Nanobody mutants against a molybdopterin synthase sulfur carrier subunit

The target is the molybdopterin synthase sulfur carrier subunit from an unclassified member of the Verrucomicrobiota.

Target sequence: MKVSVQFHSYLRRLTGRETWQVELPAGALVSDLLEQTCAQFPPMRDAEKSLLVAIGVEFAKRSDPLRDGDEVSLMPPLQGG

Starting nanobody, numbered sequentially along the chain: QVQLVESGGGLVQAGGSLRLSCAVSGRISSPLYIGWFRQAPGKEREFVATIVEVINGTLYADSVKGRFTISRDTAKNMVFLQMNSLKIEDTALYYCAVLDDNPDDDDDDGYGPWYWGQGTQVTVSS

In silico complex, binder last:
């Protein structure tokens, strides 16, 4: 299945791109997407655990399933800033 | 230049309510987060509530869910935090903050900085 990833804020610098289309096995979870993102873009490794994730217009948990054609937004963590 | 000015802080008894306001002046190109943080004495600054522009939604810290409501008036460039059922542990300096997510900026991170207000003090007494 294919999903589209949008990188927001400093995540664009870490990956060198605004969007990334990625192919995942059927039944993949948000956590599988994040693992593949870190494999493709190693600098994401330090940010991955604290990212905010949305599928479409809804916040997503790492245990949530992905579906073909999903649009996933990756956003920086909300730490004191 | 972007400026954020908070108001509405004060002294309130536990169980009471306050409404914080944040006046935003200047132009924010592509805000990602527009929200509130707080810092109690001797503690690190912590997230309270934000509007998340990309999903047109809101996010709250667990400690304030069900008690605080963030809202905005886009025409007046105002952001609000309605704080109900206040507890002593809500005592803090409350900051309005914006993260600008402008991909057209040529700076080395591709986004604008966090903009912060000076803060407004909220003190909850028993």
């Amino acid at each position: 299945m294919k999903v589209s990833v949008q990188f927001h804020s400093y995540l664009r610098r870490l990956t060198g791109r605004e969007t990334w289309q990625v192919e995942l096995p059927a039944g993949a979870l948000v956590s599988d997407l994040l693992e593949q993102t870190c494999a493709q873009f190693p600098p994401m490794r330090d940010a991955e655990k604290s990212l905010l994730v949305a599928i479409g217009v809804e916040f997503a948990k790492r245990s949530d399933p992905l579906r073909d054609g999903d649009e996933v937004s990756l956003m920086p963590p909300l730490q004191g800033g | 230049q972007v400026q954020l000015v908070e108001s509405g802080g004060g002294l309130v008894q536990a169980g009471g309510s306050l409404r914080l306001s944040c006046a935003v002046s200047g132009r924010i190109s592509s805000p990602l987060y527009i929200g509130w943080f707080r810092q109690a004495p001797g503690k690190e600054r912590e997230f309270v509530a934000t509007i998340v522009e990309v999903i047109n939604g809101t996010l709250y810290a667990d400690s304030v869910k069900g008690r605080f409501t963030i809202s905005r008036d886009t025409a007046k460039n105002m952001v609000f935090l309605q704080m109900n059922s206040l507890k002593i542990e809500d005592t803090a300096l409350y900051y309005c903050a914006v993260l600008d997510d402008n991909p057209d900026d040529d700076d080395d991170d591709g986004y604008g900085p966090w903009y912060w207000g000076q803060g407004t003090q909220v003190t909850v007494s028993s």

Every structure and every effect on binding described here comes from computation, not from experiment.

1. The first replacement is T50M, in the binder's CDR2, where Thr50 packs against target Leu78. Compared with the starting design, which serves as the reference, T50M produces equivalent predicted binding. Met50 meets the same leucine and reaches nothing new, so the longer side chain seems to fit without adding anything. Thr50 stays.

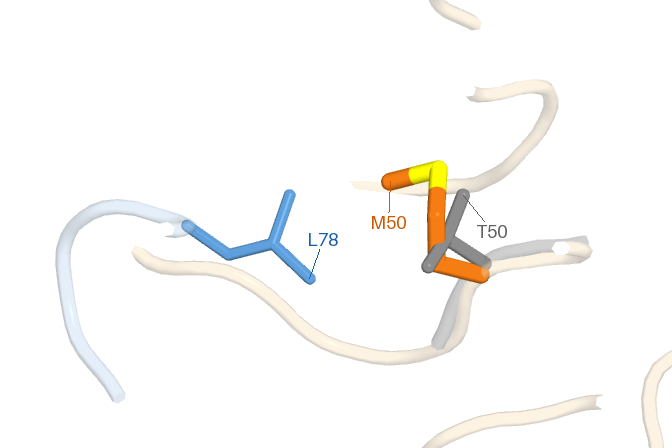
T50M beside target Leu78, with the old side chain in gray, the new one in orange and target residues in blue. Here and below, any dashes link polar atoms that lie close in one sampled model; some don't hold up in repeat predictions, and the text doesn't count them.

2. L99S alters CDR3, where binder Leu99 only grazes target Ser9 and Pro76. Here the replacement keeps predicted binding steady. Ser99 makes no lasting contact with the target, and the leucine probably contributes too little in this pose to be missed. The reference is unchanged.

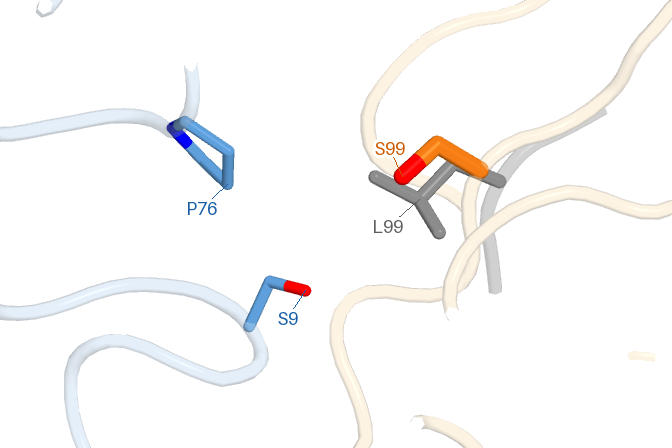
L99S with target Ser9 and Pro76.

3. D105Y replaces a CDR3 aspartate that has no persistent contact with the target. In this mutant, the modelled bond with the target is stronger than in the reference. Tyr105 makes no stable contact either, but neighboring binder Asp106 gains a salt bridge to target Arg12. The benefit may be indirect: removing one charge from a very acidic loop could let it settle differently. D105Y is carried into the reference.

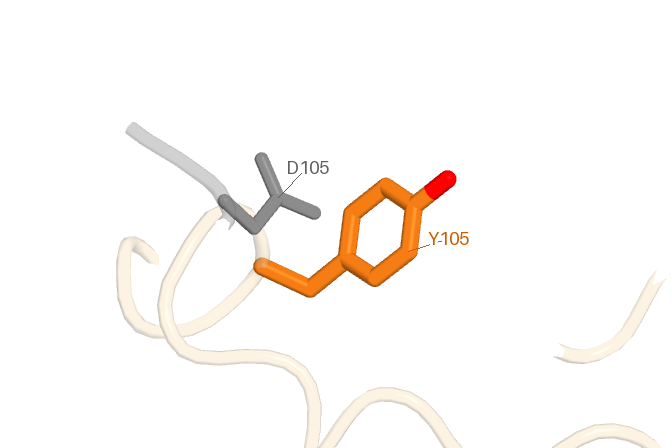
D105Y, with the old binder superimposed on the new pose and no target residue near enough to draw.

4. Binder Pro103, in CDR3, rests against target Arg12. P103W, when compared with the reference, produces tighter predicted binding. Trp103 lies against target Tyr10 and Arg13, helix residues whose ring and long charged side chain are good partners for an indole. Binder Leu99 now packs on target Ser9 and Pro76, and the binder's Asp100 backbone hydrogen-bonds to Ser9, although the Asp106 salt bridge disappears. The tryptophan appears to seat the loop more closely. The reference now carries D105Y and P103W.

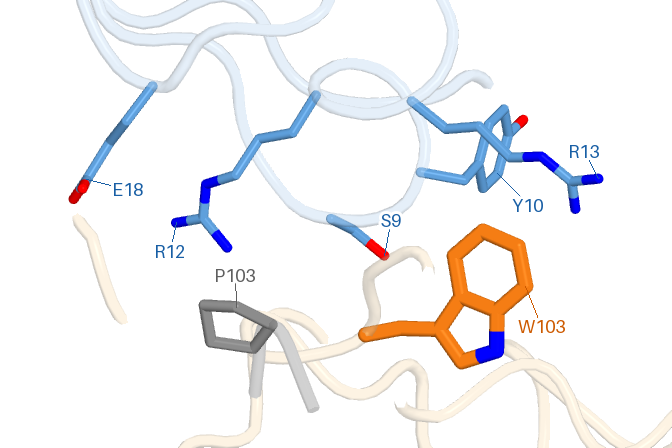
P103W with target Ser9, Tyr10, Arg12, Arg13 and Glu18.

5. L99K returns to binder Leu99, now in contact with target Ser9 and Pro76. Here the replacement lowers predicted binding. Lys99 keeps only Pro76, and the binder's Asp100 backbone loses its hydrogen bond to Ser9. New contacts from binder Thr50, Trp103 and Asp106 do not compensate. With the loop seated, this position probably suits a compact nonpolar side chain better than a long charged one. Leu99 stays.

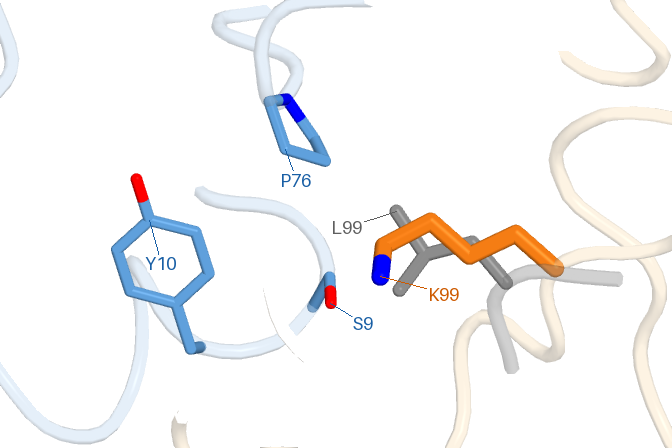
L99K with target Ser9, Tyr10 and Pro76.

6. L32I changes a CDR1 leucine that packs against target His8, Met75 and Pro76. In this mutant, the bond with the target is computed to be much weaker than in the reference. Ile32 touches Ser9 and Pro76 but misses His8 and Met75. Binder Leu99 and Asp100 lose Ser9, and binder Asp101 loses its hydrogen bond to His8, while binder Tyr111 picks up target Tyr10. Isoleucine is the same size as leucine but branches nearer the backbone, so shape seems decisive here. The replacement is dropped.

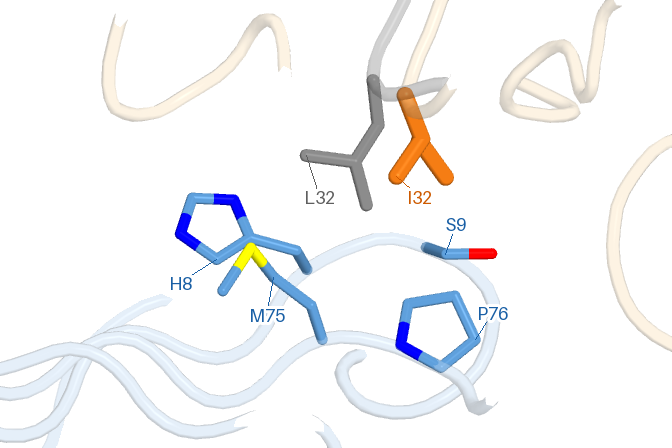
L32I with target His8, Ser9, Met75 and Pro76.

7. Binder Asp100, in CDR3, hydrogen-bonds to target Ser9 through its backbone. Set against the reference, D100N produces equivalent predicted binding. Asn100 keeps that bond, and binder Phe37 and Thr50 gain contacts with target Leu78 to no clear effect. A backbone interaction plausibly has little need of the side chain's charge. The reference keeps Asp100.

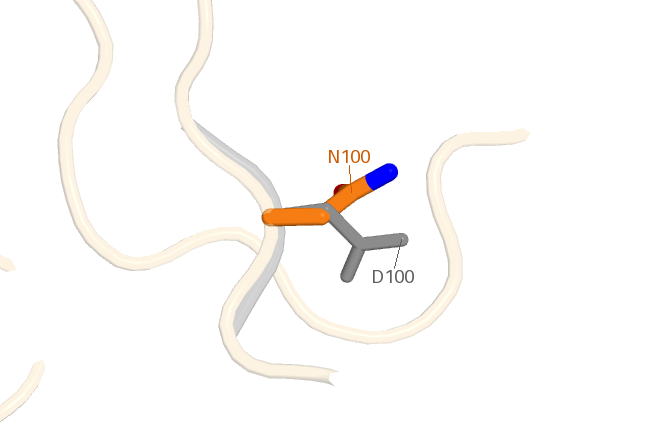
D100N, with no target residue near enough to draw.

8. Y33F removes the hydroxyl from binder Tyr33, a CDR1 residue that packs on target Leu52 and Leu78 and hydrogen-bonds to the backbone of Pro76. Here the replacement lowers predicted binding. Phe33 retains both leucines and adds target Met75, and binder Phe37 and Thr50 touch Leu78, but the hydrogen bond is gone. The extra nonpolar contact apparently cannot make up for that polar anchor. Tyr33 stays.

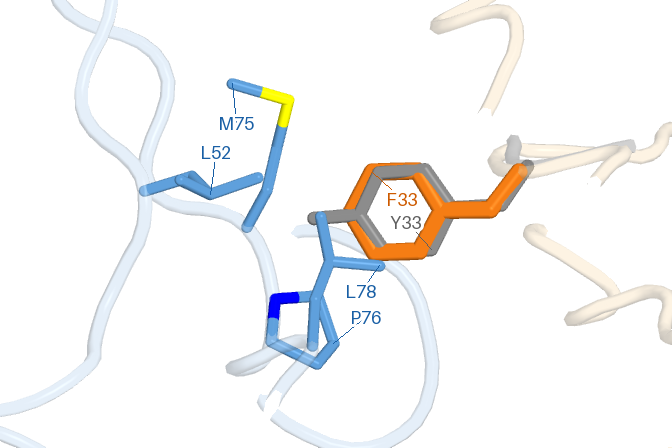
Y33F with target Leu52, Met75, Pro76 and Leu78.

9. L99E puts an acid in place of binder Leu99, which sits against target Ser9 and Pro76. In this mutant, the predicted bond with the target is far weaker than in the reference. Glu99 hydrogen-bonds to Ser9 but gives up the leucine's packing, and the binder's Asp100 backbone loses Ser9. Binder Phe37 and Thr50 gain target Gly80 and Leu78, respectively. One new hydrogen bond probably cannot repay the cost of confining a charge in an already acidic loop. The reference is unchanged.

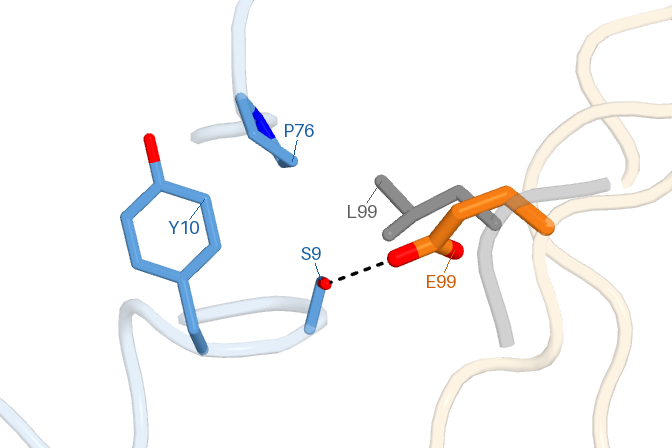
L99E with target Ser9, Tyr10 and Pro76.

10. Binder Gly57, in CDR2, has no regular contact with the target. G57Q, when compared with the reference, produces tighter modelled binding. Gln57 hydrogen-bonds to the backbone of target Val57 and packs on target Phe59. Binder Ile55 gains target Ala54, while binder Val54 loses target Met75. Glutamine seems well matched to this target loop, offering an amide to the backbone and methylene groups to the ring. G57Q joins D105Y and P103W in the reference.

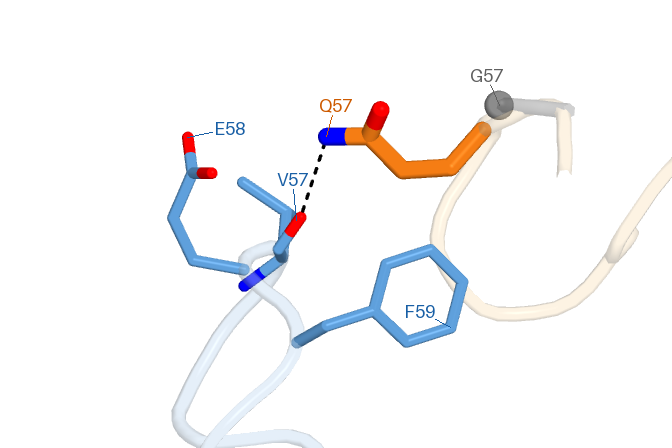
G57Q with target Val57, Glu58 and Phe59.

11. L32W enlarges binder Leu32, which touches target His8, Met75 and Pro76. Here the replacement sharply lowers predicted binding. Trp32 contacts His8 and Ser9 but neither Met75 nor Pro76. As with isoleucine, binder Leu99 and Asp100 lose Ser9 and the hydrogen bond from binder Asp101 to His8 breaks; binder Phe37 gains target Gly80. The indole is probably too large for the site and disturbs the adjacent CDR3. Leu32 stays.

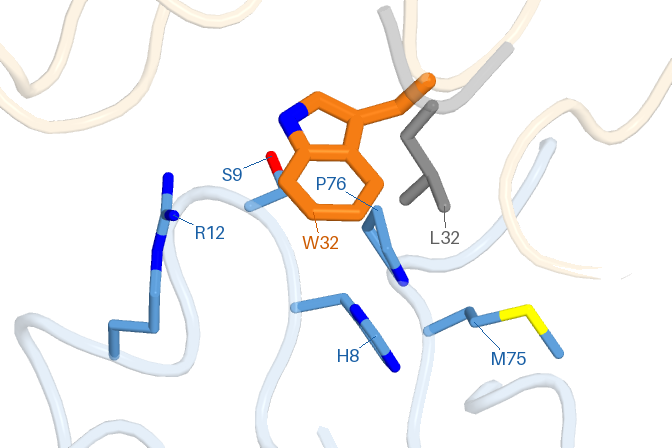
L32W with target His8, Ser9, Arg12, Met75 and Pro76.

12. W103D replaces the binder tryptophan that lies against target Tyr10 and Arg13. In this mutant, the bond with the target is expected to be weaker than in the reference. Asp103 merely brushes target Arg12, and the binder's Asp100 backbone no longer bonds to target Ser9. Despite the nearby arginines, no new salt bridge forms, which suggests that broad packing matters more here than opposite charge. Trp103 is retained.

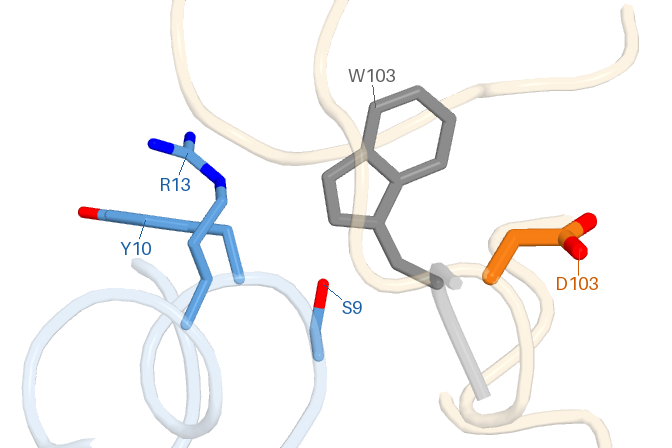
W103D with target Ser9, Tyr10 and Arg13.

13. Binder Val52, in CDR2, packs against target Phe59. Relative to the reference, V52Y produces much looser predicted binding. The mutant cannot be placed on the target with confidence, so its contacts offer no explanation. Crowding by the larger ring is one possibility. Val52 stays.

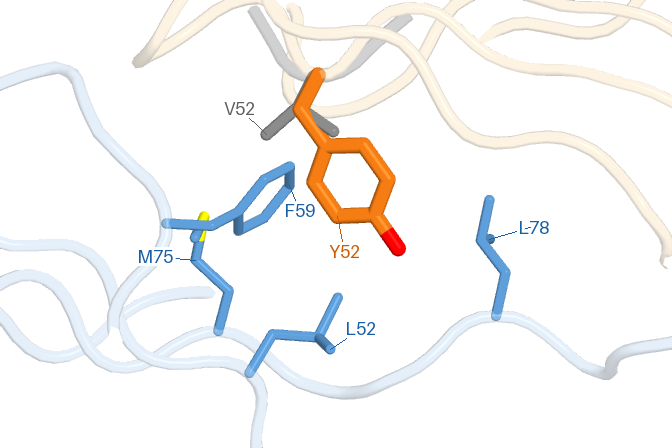
V52Y with target Leu52, Phe59, Met75 and Leu78.

14. Y33L makes binder position 33 aliphatic, where the tyrosine touches target Leu52, Pro76 and Leu78 and bonds to the Pro76 backbone. Here the replacement greatly lowers computed binding. Leu33 reaches only Leu52. Binder Leu59 also loses target Leu52, and binder Trp114 loses target Leu78. The penalty exceeds that of phenylalanine, suggesting that the ring matters as well as the hydroxyl. The reference is unchanged.

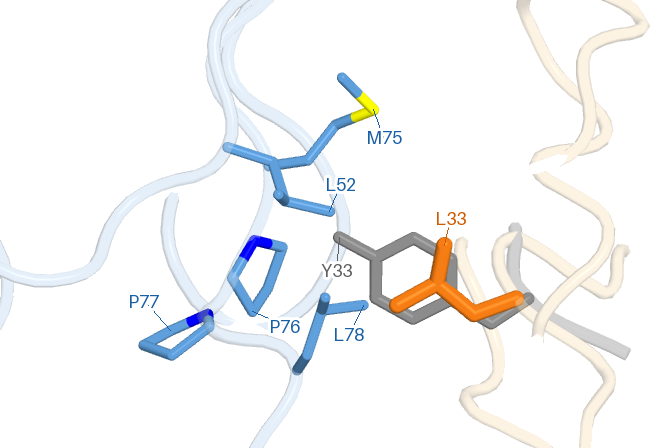
Y33L with target Leu52, Met75, Pro76, Pro77 and Leu78.

15. Y33V puts a still smaller side chain in place of binder Tyr33, with its contacts to target Leu52, Pro76 and Leu78. In this mutant, the modelled bond with the target is far weaker than in the reference. Val33 touches only Leu78, which binder Leu59 now meets too. Valine seems too short to span both target leucines, and its side chain cannot hydrogen-bond. Tyr33 is kept.

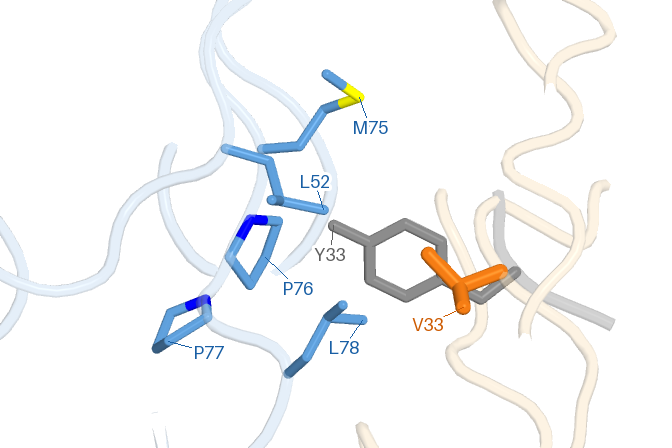
Y33V with target Leu52, Met75, Pro76, Pro77 and Leu78.

16. L32R introduces a positive charge where binder Leu32 meets target His8, Met75 and Pro76. Compared with the reference, it produces much looser predicted binding. No reliable arrangement of the complex emerges, so there are no contacts to interpret. A long charged side chain is presumably a poor fit for a largely nonpolar site that also disfavors isoleucine and tryptophan. Leu32 stays.

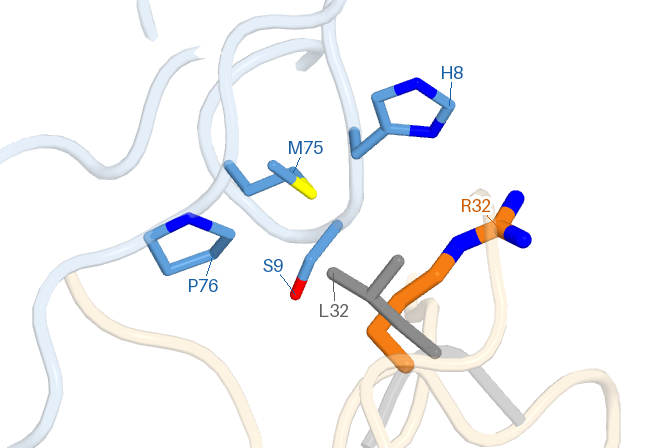
L32R with target His8, Ser9, Met75 and Pro76.

17. P113V changes a proline late in the binder's CDR3 that packs on target Tyr10. Here the replacement lowers predicted binding. Val113 holds no steady contact, and binder Leu99 and Asp100 both lose target Ser9, though binder Tyr111 gains target Arg13. Proline may serve both as a surface for the tyrosine ring and as a brace for the loop. The reference keeps Pro113.

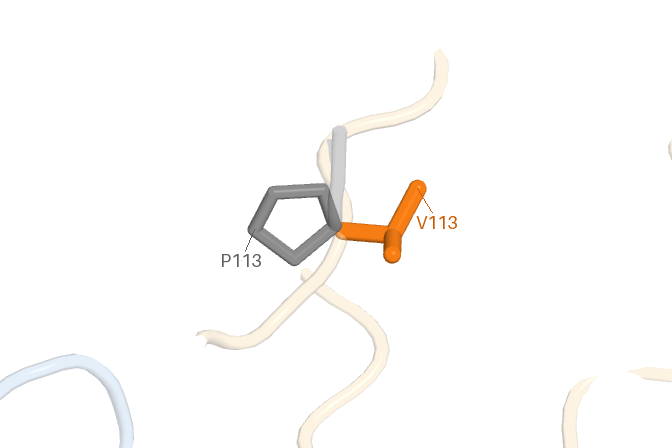
P113V, with the old binder superimposed on the new pose and no target residue near enough to draw.

18. L99F places an aromatic ring where binder Leu99 packs on target Ser9 and Pro76. In this mutant, the predicted bond with the target is weaker than in the reference. Phe99 keeps both contacts, yet the hydrogen bond from the binder's Asp100 backbone to Ser9 is lost, as with lysine and glutamate. The bulkier ring may nudge the loop out of place. Leu99 stays.

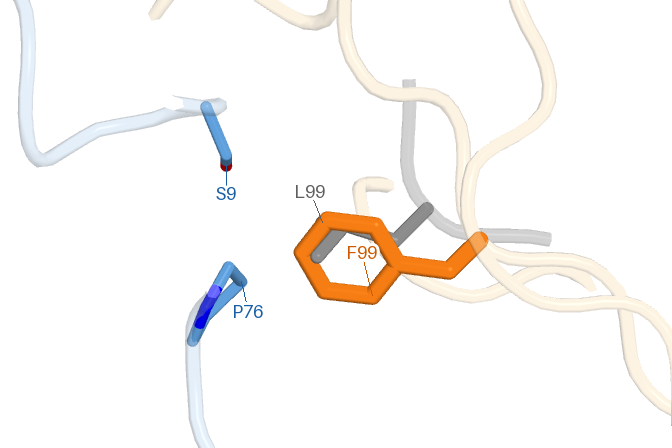
L99F with target Ser9 and Pro76.

The best design overall is mutant 10, which carries G57Q, P103W and D105Y. Its interface is modelled with confidence, and it is predicted to bind far better than the starting nanobody.

Final sequence: QVQLVESGGGLVQAGGSLRLSCAVSGRISSPLYIGWFRQAPGKEREFVATIVEVINQTLYADSVKGRFTISRDTAKNMVFLQMNSLKIEDTALYYCAVLDDNWDYDDDDGYGPWYWGQGTQVTVSS

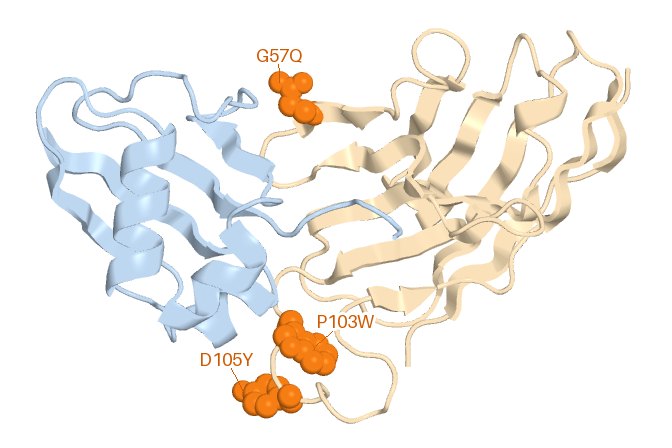
The whole final complex, with the target in pale blue, the binder in pale orange and side chains that differ from the start as orange spheres.

Against target His8, Leu52, Met75, Pro76 and Leu78, the predictions favor closely fitted side chains from the binder's CDR1. Position 32 prefers leucine to a differently branched, larger or charged residue. Position 33 prefers tyrosine, whose ring spans both target leucines and whose hydroxyl appears to anchor the Pro76 backbone. Binder Phe37, Phe47 and Trp114 add packing around Leu78. At the target's Val57 and Phe59 loop, the predictions favor binder Gln57 for its hydrogen bond and packing, alongside nonpolar Ile55 and Leu59, with valine rather than tyrosine at binder position 52.

Along target His8 to Arg13, the favored CDR3 places a broad aromatic at 103 and proline at 113, both against Tyr10. Binder Asp101 hydrogen-bonds to His8 and Ser9 and forms a salt bridge with Arg12, which binder Asn102 also engages, though neither position was varied. Tyrosine is preferred to aspartate at binder position 105, probably for an indirect reason. With Trp103 present, binder position 99 does best as leucine. The predictions argue against charge or added bulk at binder positions 32 and 99, against losing the rings at 33, 103 and 113, and against disturbing the hydrogen bond between the binder's position 100 backbone and target Ser9, which is missing from many of the mutants predicted to bind more weakly.